# A minibinder against a Bacteroidales DUF2513 domain-containing protein

Target sequence: MITSKTQAAIAVLNDIYAGGDIIRADACQLTEQDMDILLSKLLSAGLIKLSDKGDSRDIQVYSPARDSSDVSLLDILEATGEHLDCNHPTTEEFHMRYGKAAQKLGIVNYITREYLKEIKLFEL

Starting binder: MKKLRELKGEDRESLIEIIEEFFDIIDKHIEKIELMEESGGDEEEFEEIMEEFLDDIIEFYEKFKQ

Here is the predicted structure of the unmutated complex.
Amino acid sequence: MITSKTQAAIAVLNDIYAGGDIIRADACQLTEQDMDILLSKLLSAGLIKLSDKGDSRDIQVYSPARDSSDVSLLDILEATGEHLDCNHPTTEEFHMRYGKAAQKLGIVNYITREYLKEIKLFEL
Amino acid sequence: MKKLRELKGEDRESLIEIIEEFFDIIDKHIEKIELMEESGGDEEEFEEIMEEFLDDIIEFYEKFKQ
Repeated sequence: MITSKTQAAIAVLNDIYAGGDIIRADACQLTEQDMDILLSKLLSAGLIKLSDKGDSRDIQVYSPARDSSDVSLLDILEATGEHLDCNHPTTEEFHMRYGKAAQKLGIVNYITREYLKEIKLFEL
Repeated sequence: MKKLRELKGEDRESLIEIIEEFFDIIDKHIEKIELMEESGGDEEEFEEIMEEFLDDIIEFYEKFKQ
């Protein structure tokens, strides 16, 4: 299931990439604190950037850092730190303990990442 | 997502349903792996989980070849 944080990130990115009006992001009902945290994560991940006119409105201080076709669901999930952080137990200790089965999980992790990379912001 | 768009409609609602089904499969099996690690499970238990995980993934992709 797509988390509320990931859905909020999609909504915010779509508003920013569509010209900055707050349309989809308002429906997410994020607190001001959660919105600030989200924007900080998107900025740090290189999905948005501060515009030259970062002065009058919260969402208008941000602009696209990429073409919308170059932003994938994988990029969004990595920026929010969701799902992928909790789904990748592939440490060296894990491999030593679980042998060949750990290799299978590595294959699944790779396939998962490729699948998510193929899904683009403009489709969401 | 090799053929997913080619084999299935690309409208937003249909895509969201496909993505949520994919995450449901991932979440189900990652939870099993986490519980196994917490309980001190062994390689045999993990092999059983991974067999089911891969079967579900294959079944998911086979659905979209039609």

All structures and binding outcomes described here are computational predictions, not assay results.

## The binder's helical face

Step 1 combined F23L/F46V and ranked about level with the reference, meaning the best design so far, here the starting binder. Binder Phe23 had rested against target Met1, Ile2, Leu77, His83 and Leu116, and binder Phe46 against a patch including Phe94, Tyr98 and Leu105. The mutant could not be placed reliably, so its contacts are unknown. It was not kept.

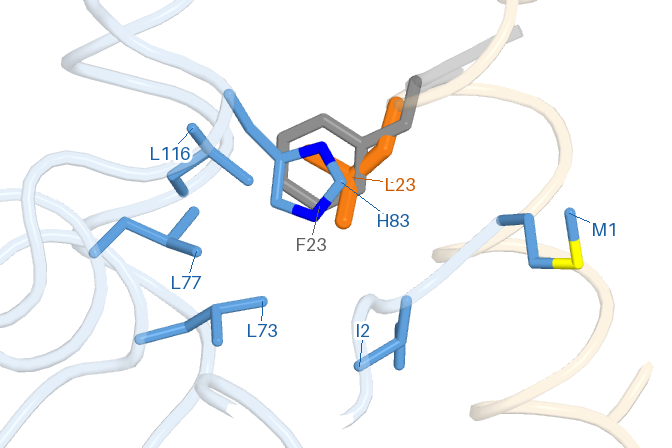
F23L near target Ile2, Leu77, His83 and Leu116, with the old side chain gray, the new one orange and target residues blue. In every panel, a dashed line is a polar contact in that particular model; the text follows the consensus of the predictions, so the two can differ.

In step 2, L15P left computed binding essentially unchanged and was set aside. Proline only grazed target Glu123, where leucine had packed, and binder Leu4 and Arg5 lost their contacts. Proline usually strains a helix, but new packing of binder Phe60 and Tyr61 against target Tyr115 may have compensated.

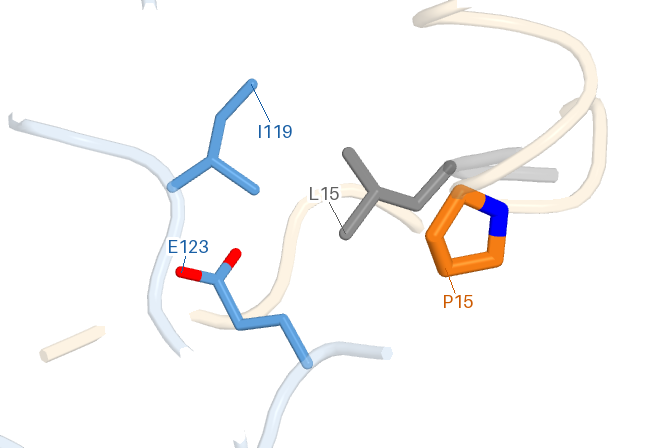
L15P beside target Ile119 and Glu123.

L4M/L15I, in step 3, also ranked alongside the reference and was dropped. Both hydrophobic replacements loosened their contacts, with target Tyr115 and Glu123 respectively, and binder Arg5 lost its hydrogen bond to the target's Glu118 backbone. These contacts apparently contributed little.

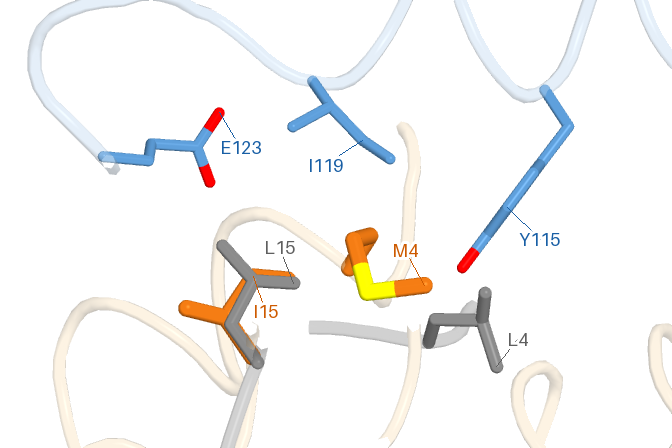
L4M/L15I with target Tyr115, Ile119 and Glu123.

## The middle of the first helix

With E20D/G41A in step 4, the modelled interface improved, and this design became the reference. Binder Glu20 had simply lain against target Ile2, whereas the shorter aspartate hydrogen-bonded to that residue's backbone and packed against Met1. In the binder's loop, Ala41 preserved glycine's backbone hydrogen bond to target Tyr98. Anchoring the target's N-terminus is a plausible explanation, although neither mutation was tested alone.

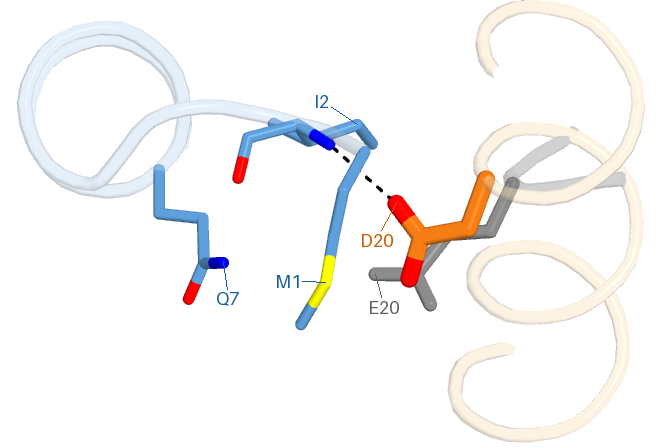
E20D beside target Met1, Ile2 and Gln7.

Step 5, F23S, gave a poorer predicted binder and was rejected. Phenylalanine had occupied the largely hydrophobic site formed by target Ile2, Leu77, His83 and Leu116. A small polar serine would probably leave it unfilled, though the mutant's pose was too uncertain to confirm this.

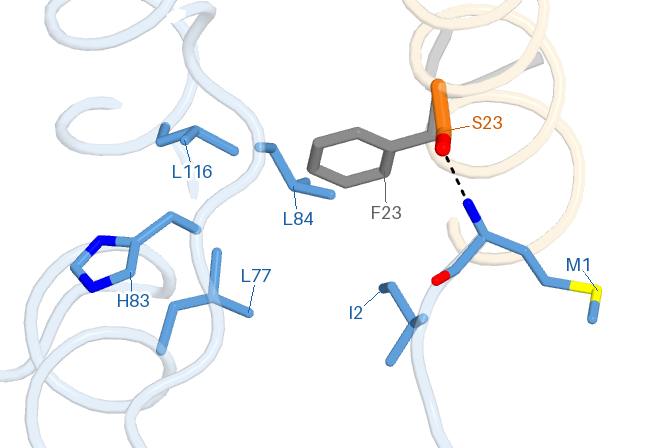
F23S amid target Ile2, Leu77, His83 and Leu116.

Computed binding went down with F22I in step 6, so the phenylalanine stayed. Its ring had spanned Thr112 and Tyr115 on a target helix, while isoleucine reached only Tyr115. The shorter, branched side chain seemed unable to cover the same surface.

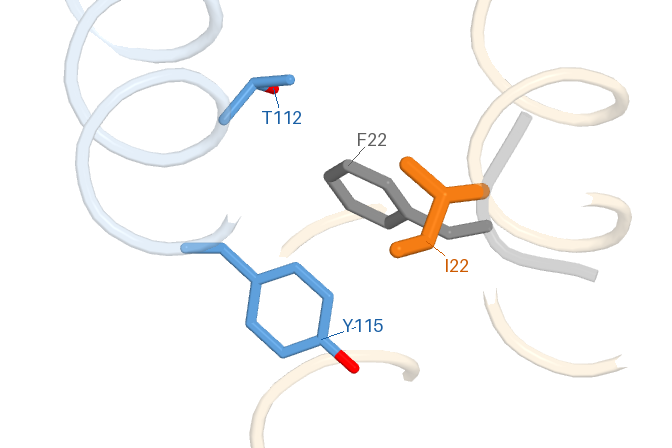
F22I opposite target Thr112 and Tyr115.

Step 7 paired F23Q/L54A, made no appreciable difference to the ranking and was not retained. Binder Gln23 exchanged phenylalanine's contacts for target Met1 and Leu84, and binder Asp20 and Asp24 lost hydrogen bonds to the target's N-terminal backbone. Ala54 gave up leucine's packing against target Ile107 and Val108, although binder Ile57 now met Val108. The contacts do not explain why these losses were tolerated, but position 23 evidently did not strictly require a ring.

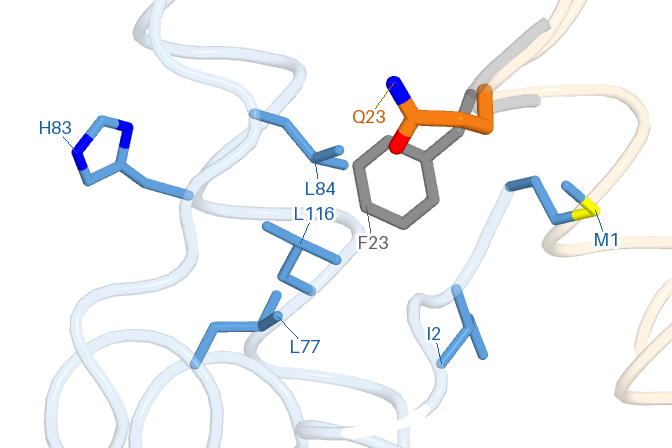
F23Q with target Met1, Ile2, Leu77, His83, Leu84 and Leu116.

## Toward the loop between the helices

I30Y/I57V ranked better in step 8 and was carried forward as the reference. Binder Ile30 had contacted target Cys86; tyrosine instead lay against Asp85 and Leu105 and hydrogen-bonded to Asn109. Val57 maintained isoleucine's contact with target Ile111, and binder Phe53 gained Leu105. A ring with a polar tip suits such a mixed surface and may account for the gain, but its effect was not separated from that of I57V.

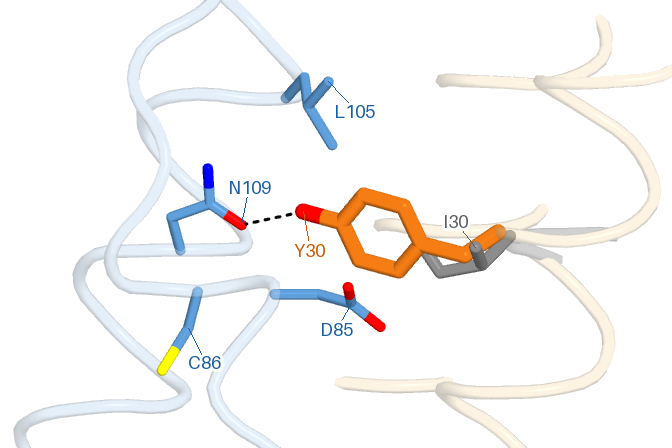
I30Y among target Asp85, Cys86, Leu105 and Asn109.

The loop mutation D42S, step 9, was computed to be neutral and was left out. Aspartate and serine both merely brushed target Tyr98, so removing the charge had little to affect.

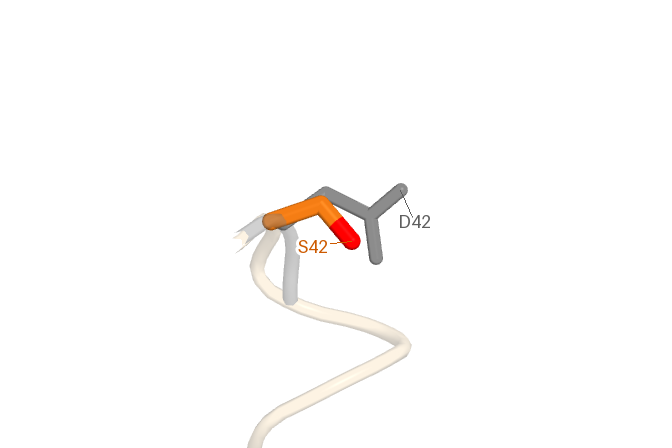
D42S, with no target residue close enough to be drawn.

In step 10, G40D neither raised nor lowered computed binding noticeably, and the reference stood. Glycine had made only glancing contact with target Arg97 and Tyr98, while aspartate formed a salt bridge with Arg97. Such pairs can yield little at an interface's edge, where water competes for both charges.

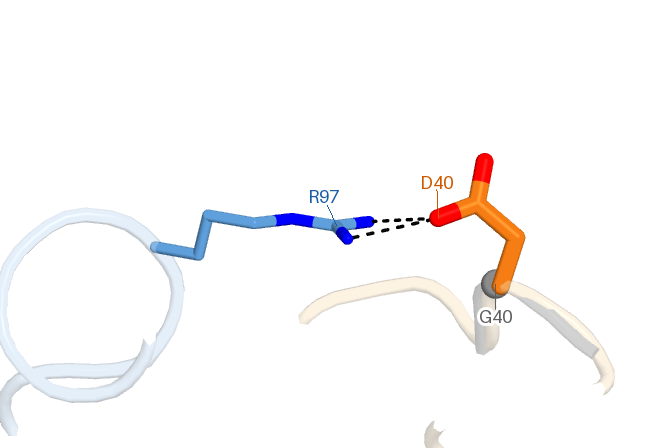
G40D next to target Arg97.

## The binder's ends and second helix

R5N, in step 11, ranked much like the reference and was not adopted. Arginine had only skimmed target Ala18 and Ile23, and asparagine found no lasting partner. Binder Arg12 and Asp20 gained hydrogen bonds to the target backbone, without evident benefit.

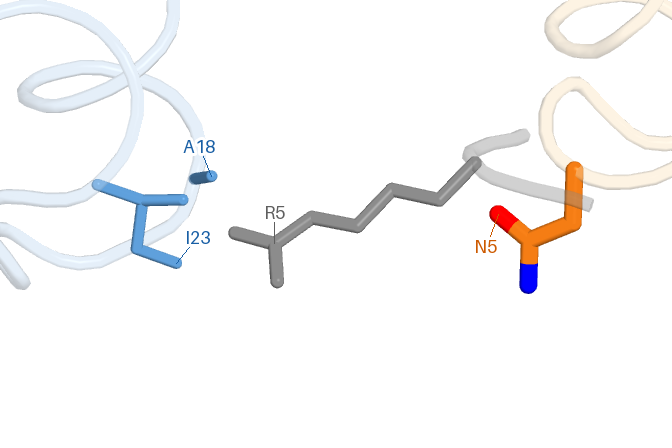
R5N near target Ala18 and Ile23.

The modelled interface held steady with K8L/F64W in step 12, and both mutations were discarded. Binder Lys8 had scarcely reached target Phe122, and Phe64 had rested on Tyr115; neither replacement engaged the target consistently. Elsewhere, binder Glu47 gained a salt bridge with target Lys104 while the second helix lost some packing, changes that may have offset each other.

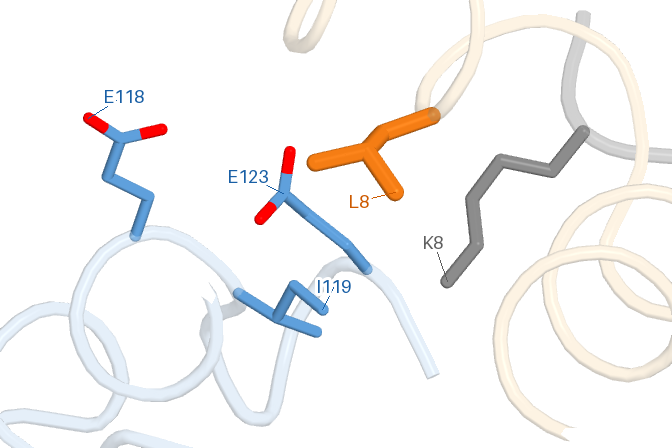
K8L near target Glu118, Ile119 and Glu123, with the old binder laid onto the new pose.

Step 13 tried D42S/F64I, with no real change in computed binding, so the reference remained. Binder Ser42 was again peripheral, and Ile64 took over phenylalanine's contact with target Tyr115. That contact did not appear to need an aromatic side chain.

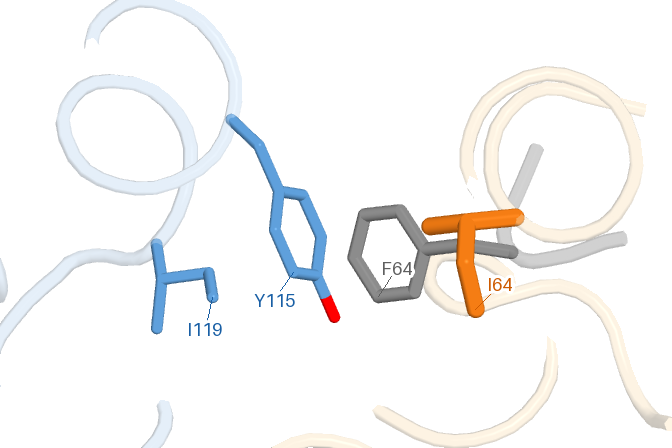
F64I beside target Tyr115 and Ile119.

For step 14, E47L/F64L produced a comparable predicted binder that was not pursued. Binder Leu47 extended glutamate's contact with target Lys100 to Ala101 and Lys104, plausibly using the lysines' hydrocarbon stems. However, binder Glu51 lost its salt bridge to Lys104, and Leu64 slipped away from target Tyr115.

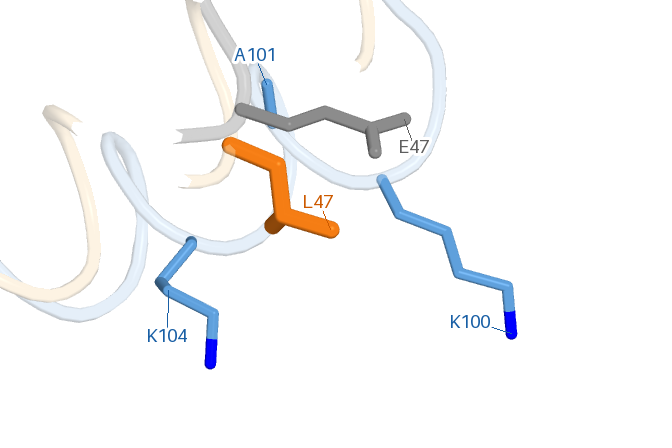
E47L facing target Lys100, Ala101 and Lys104.

## Around target Tyr98 and Tyr115

Computed binding went up with K3R/F46V in step 15, making this the new reference. Neither lysine nor arginine at binder position 3 held a target contact. Val46 kept target Tyr98 but relinquished Phe94, which binder Ile33 picked up, while binder Phe64 gained target Ile119. The smaller residue may have let the helices settle differently. Yet F46V had brought no gain alongside F23L in step 1, so the credit belongs to this pair in this background.

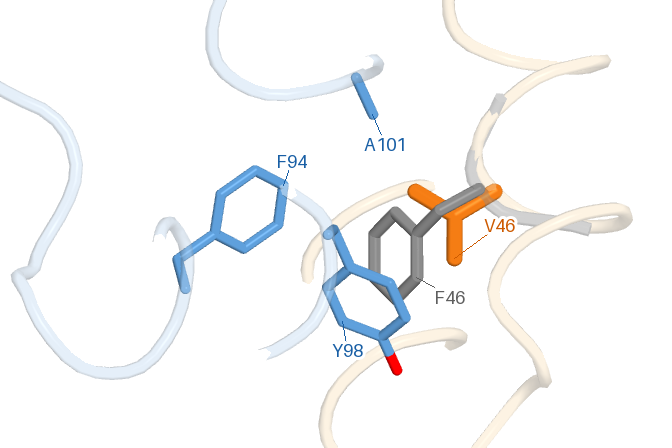
F46V with target Phe94, Tyr98 and Ala101.

In step 16, the modelled interface deteriorated sharply with F22L/E43Y, which was rejected. Binder Tyr43 contacted target Tyr98 just as glutamate had. Leu22 kept target Tyr115 but lost Thr112, and although binder Ile26 reached Thr112 and Leu4 gained contacts, packing was lost at binder positions 47, 54 and 64. The result echoed F22I and suggests that the ring at position 22 mattered, though E43Y may have contributed to the large drop.

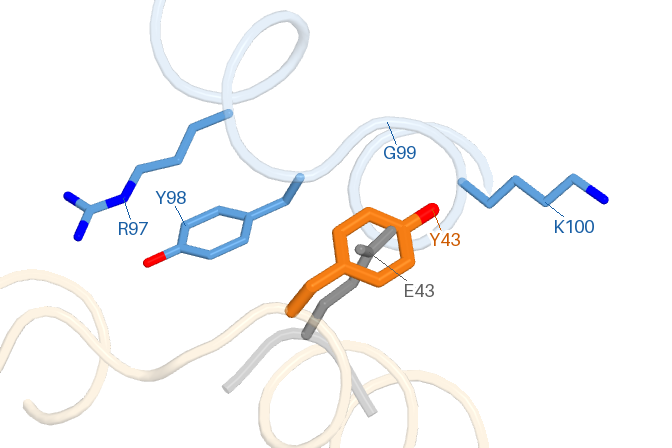
E43Y near target Arg97, Tyr98 and Lys100.

Y61H, step 17, was computed to be unfavorable and was not kept. Tyrosine had covered target Ile111, Glu114 and Tyr115, whereas histidine retained only Tyr115. Binder Phe64 also lost target Ile119, and Lys65 its salt bridge to Glu118. The smaller, more polar ring probably held this end of the helix less firmly.

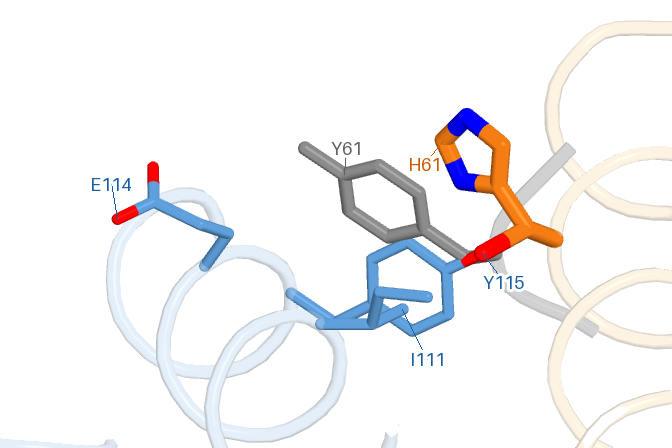
Y61H opposite target Ile111, Glu114 and Tyr115.

Step 18 introduced I18E, a better predicted binder that replaced the reference. Isoleucine had hardly reached target Tyr115, but glutamate hydrogen-bonded to it, and binder Leu15 gained packing against target Ile119. Here the gain belonged to a single mutation, most likely because a carboxylate can accept a hydrogen bond from a tyrosine hydroxyl, which isoleucine cannot.

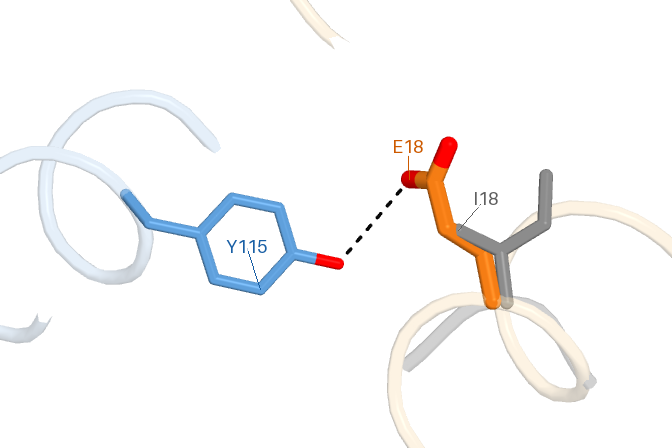
I18E beside target Tyr115.

## What the predictions favor at this interface

The best design carried K3R/I18E/E20D/I30Y/G41A/F46V/I57V. It ranked far better than the starting binder, and its interface was predicted with confidence.

Final binder: MKRLRELKGEDRESLIEEIDEFFDIIDKHYEKIELMEESGADEEEVEEIMEEFLDDVIEFYEKFKQ

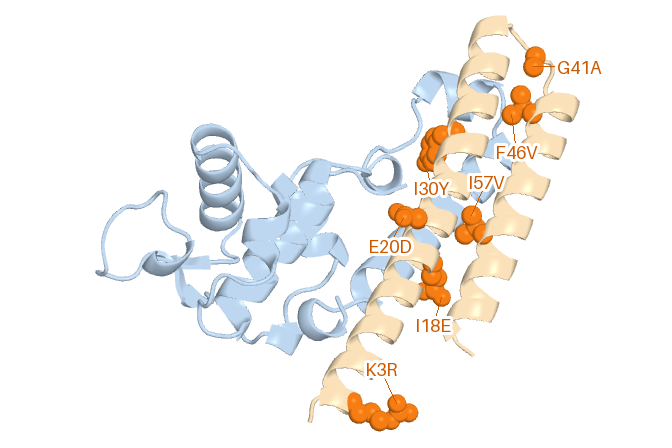
The final complex, with the target pale blue, the binder pale orange and side chains that differ from the start as orange spheres.

The predictions favor a binder that covers the target's helical surface from Leu105 to Ile119 and surrounds Tyr115. The clearest preferences are phenylalanine at binder position 22, spanning target Thr112 and Tyr115; tyrosine at 61, reaching Ile111, Glu114 and Tyr115; and glutamate at 18, hydrogen-bonding to Tyr115. Binder Phe23 suits the site around target Leu77 and Leu116, although leucine and glutamine were tolerated in double mutants. Hydrophobic residues at binder positions 50, 53, 54 and 57 complete the modelled packing along the target helix.

With less certainty, since each arrived with another mutation, the predictions favor binder Asp20 against the target's N-terminal backbone, Tyr30 reaching target Asn109, and the compact Val46 beside target Tyr98. They argue against smaller side chains at binder positions 22 and 61 and against serine at 23. The substitutions tried at binder positions 4, 5, 8, 15, 40, 42, 47 and 64 offered no predicted advantage, even when one added a salt bridge.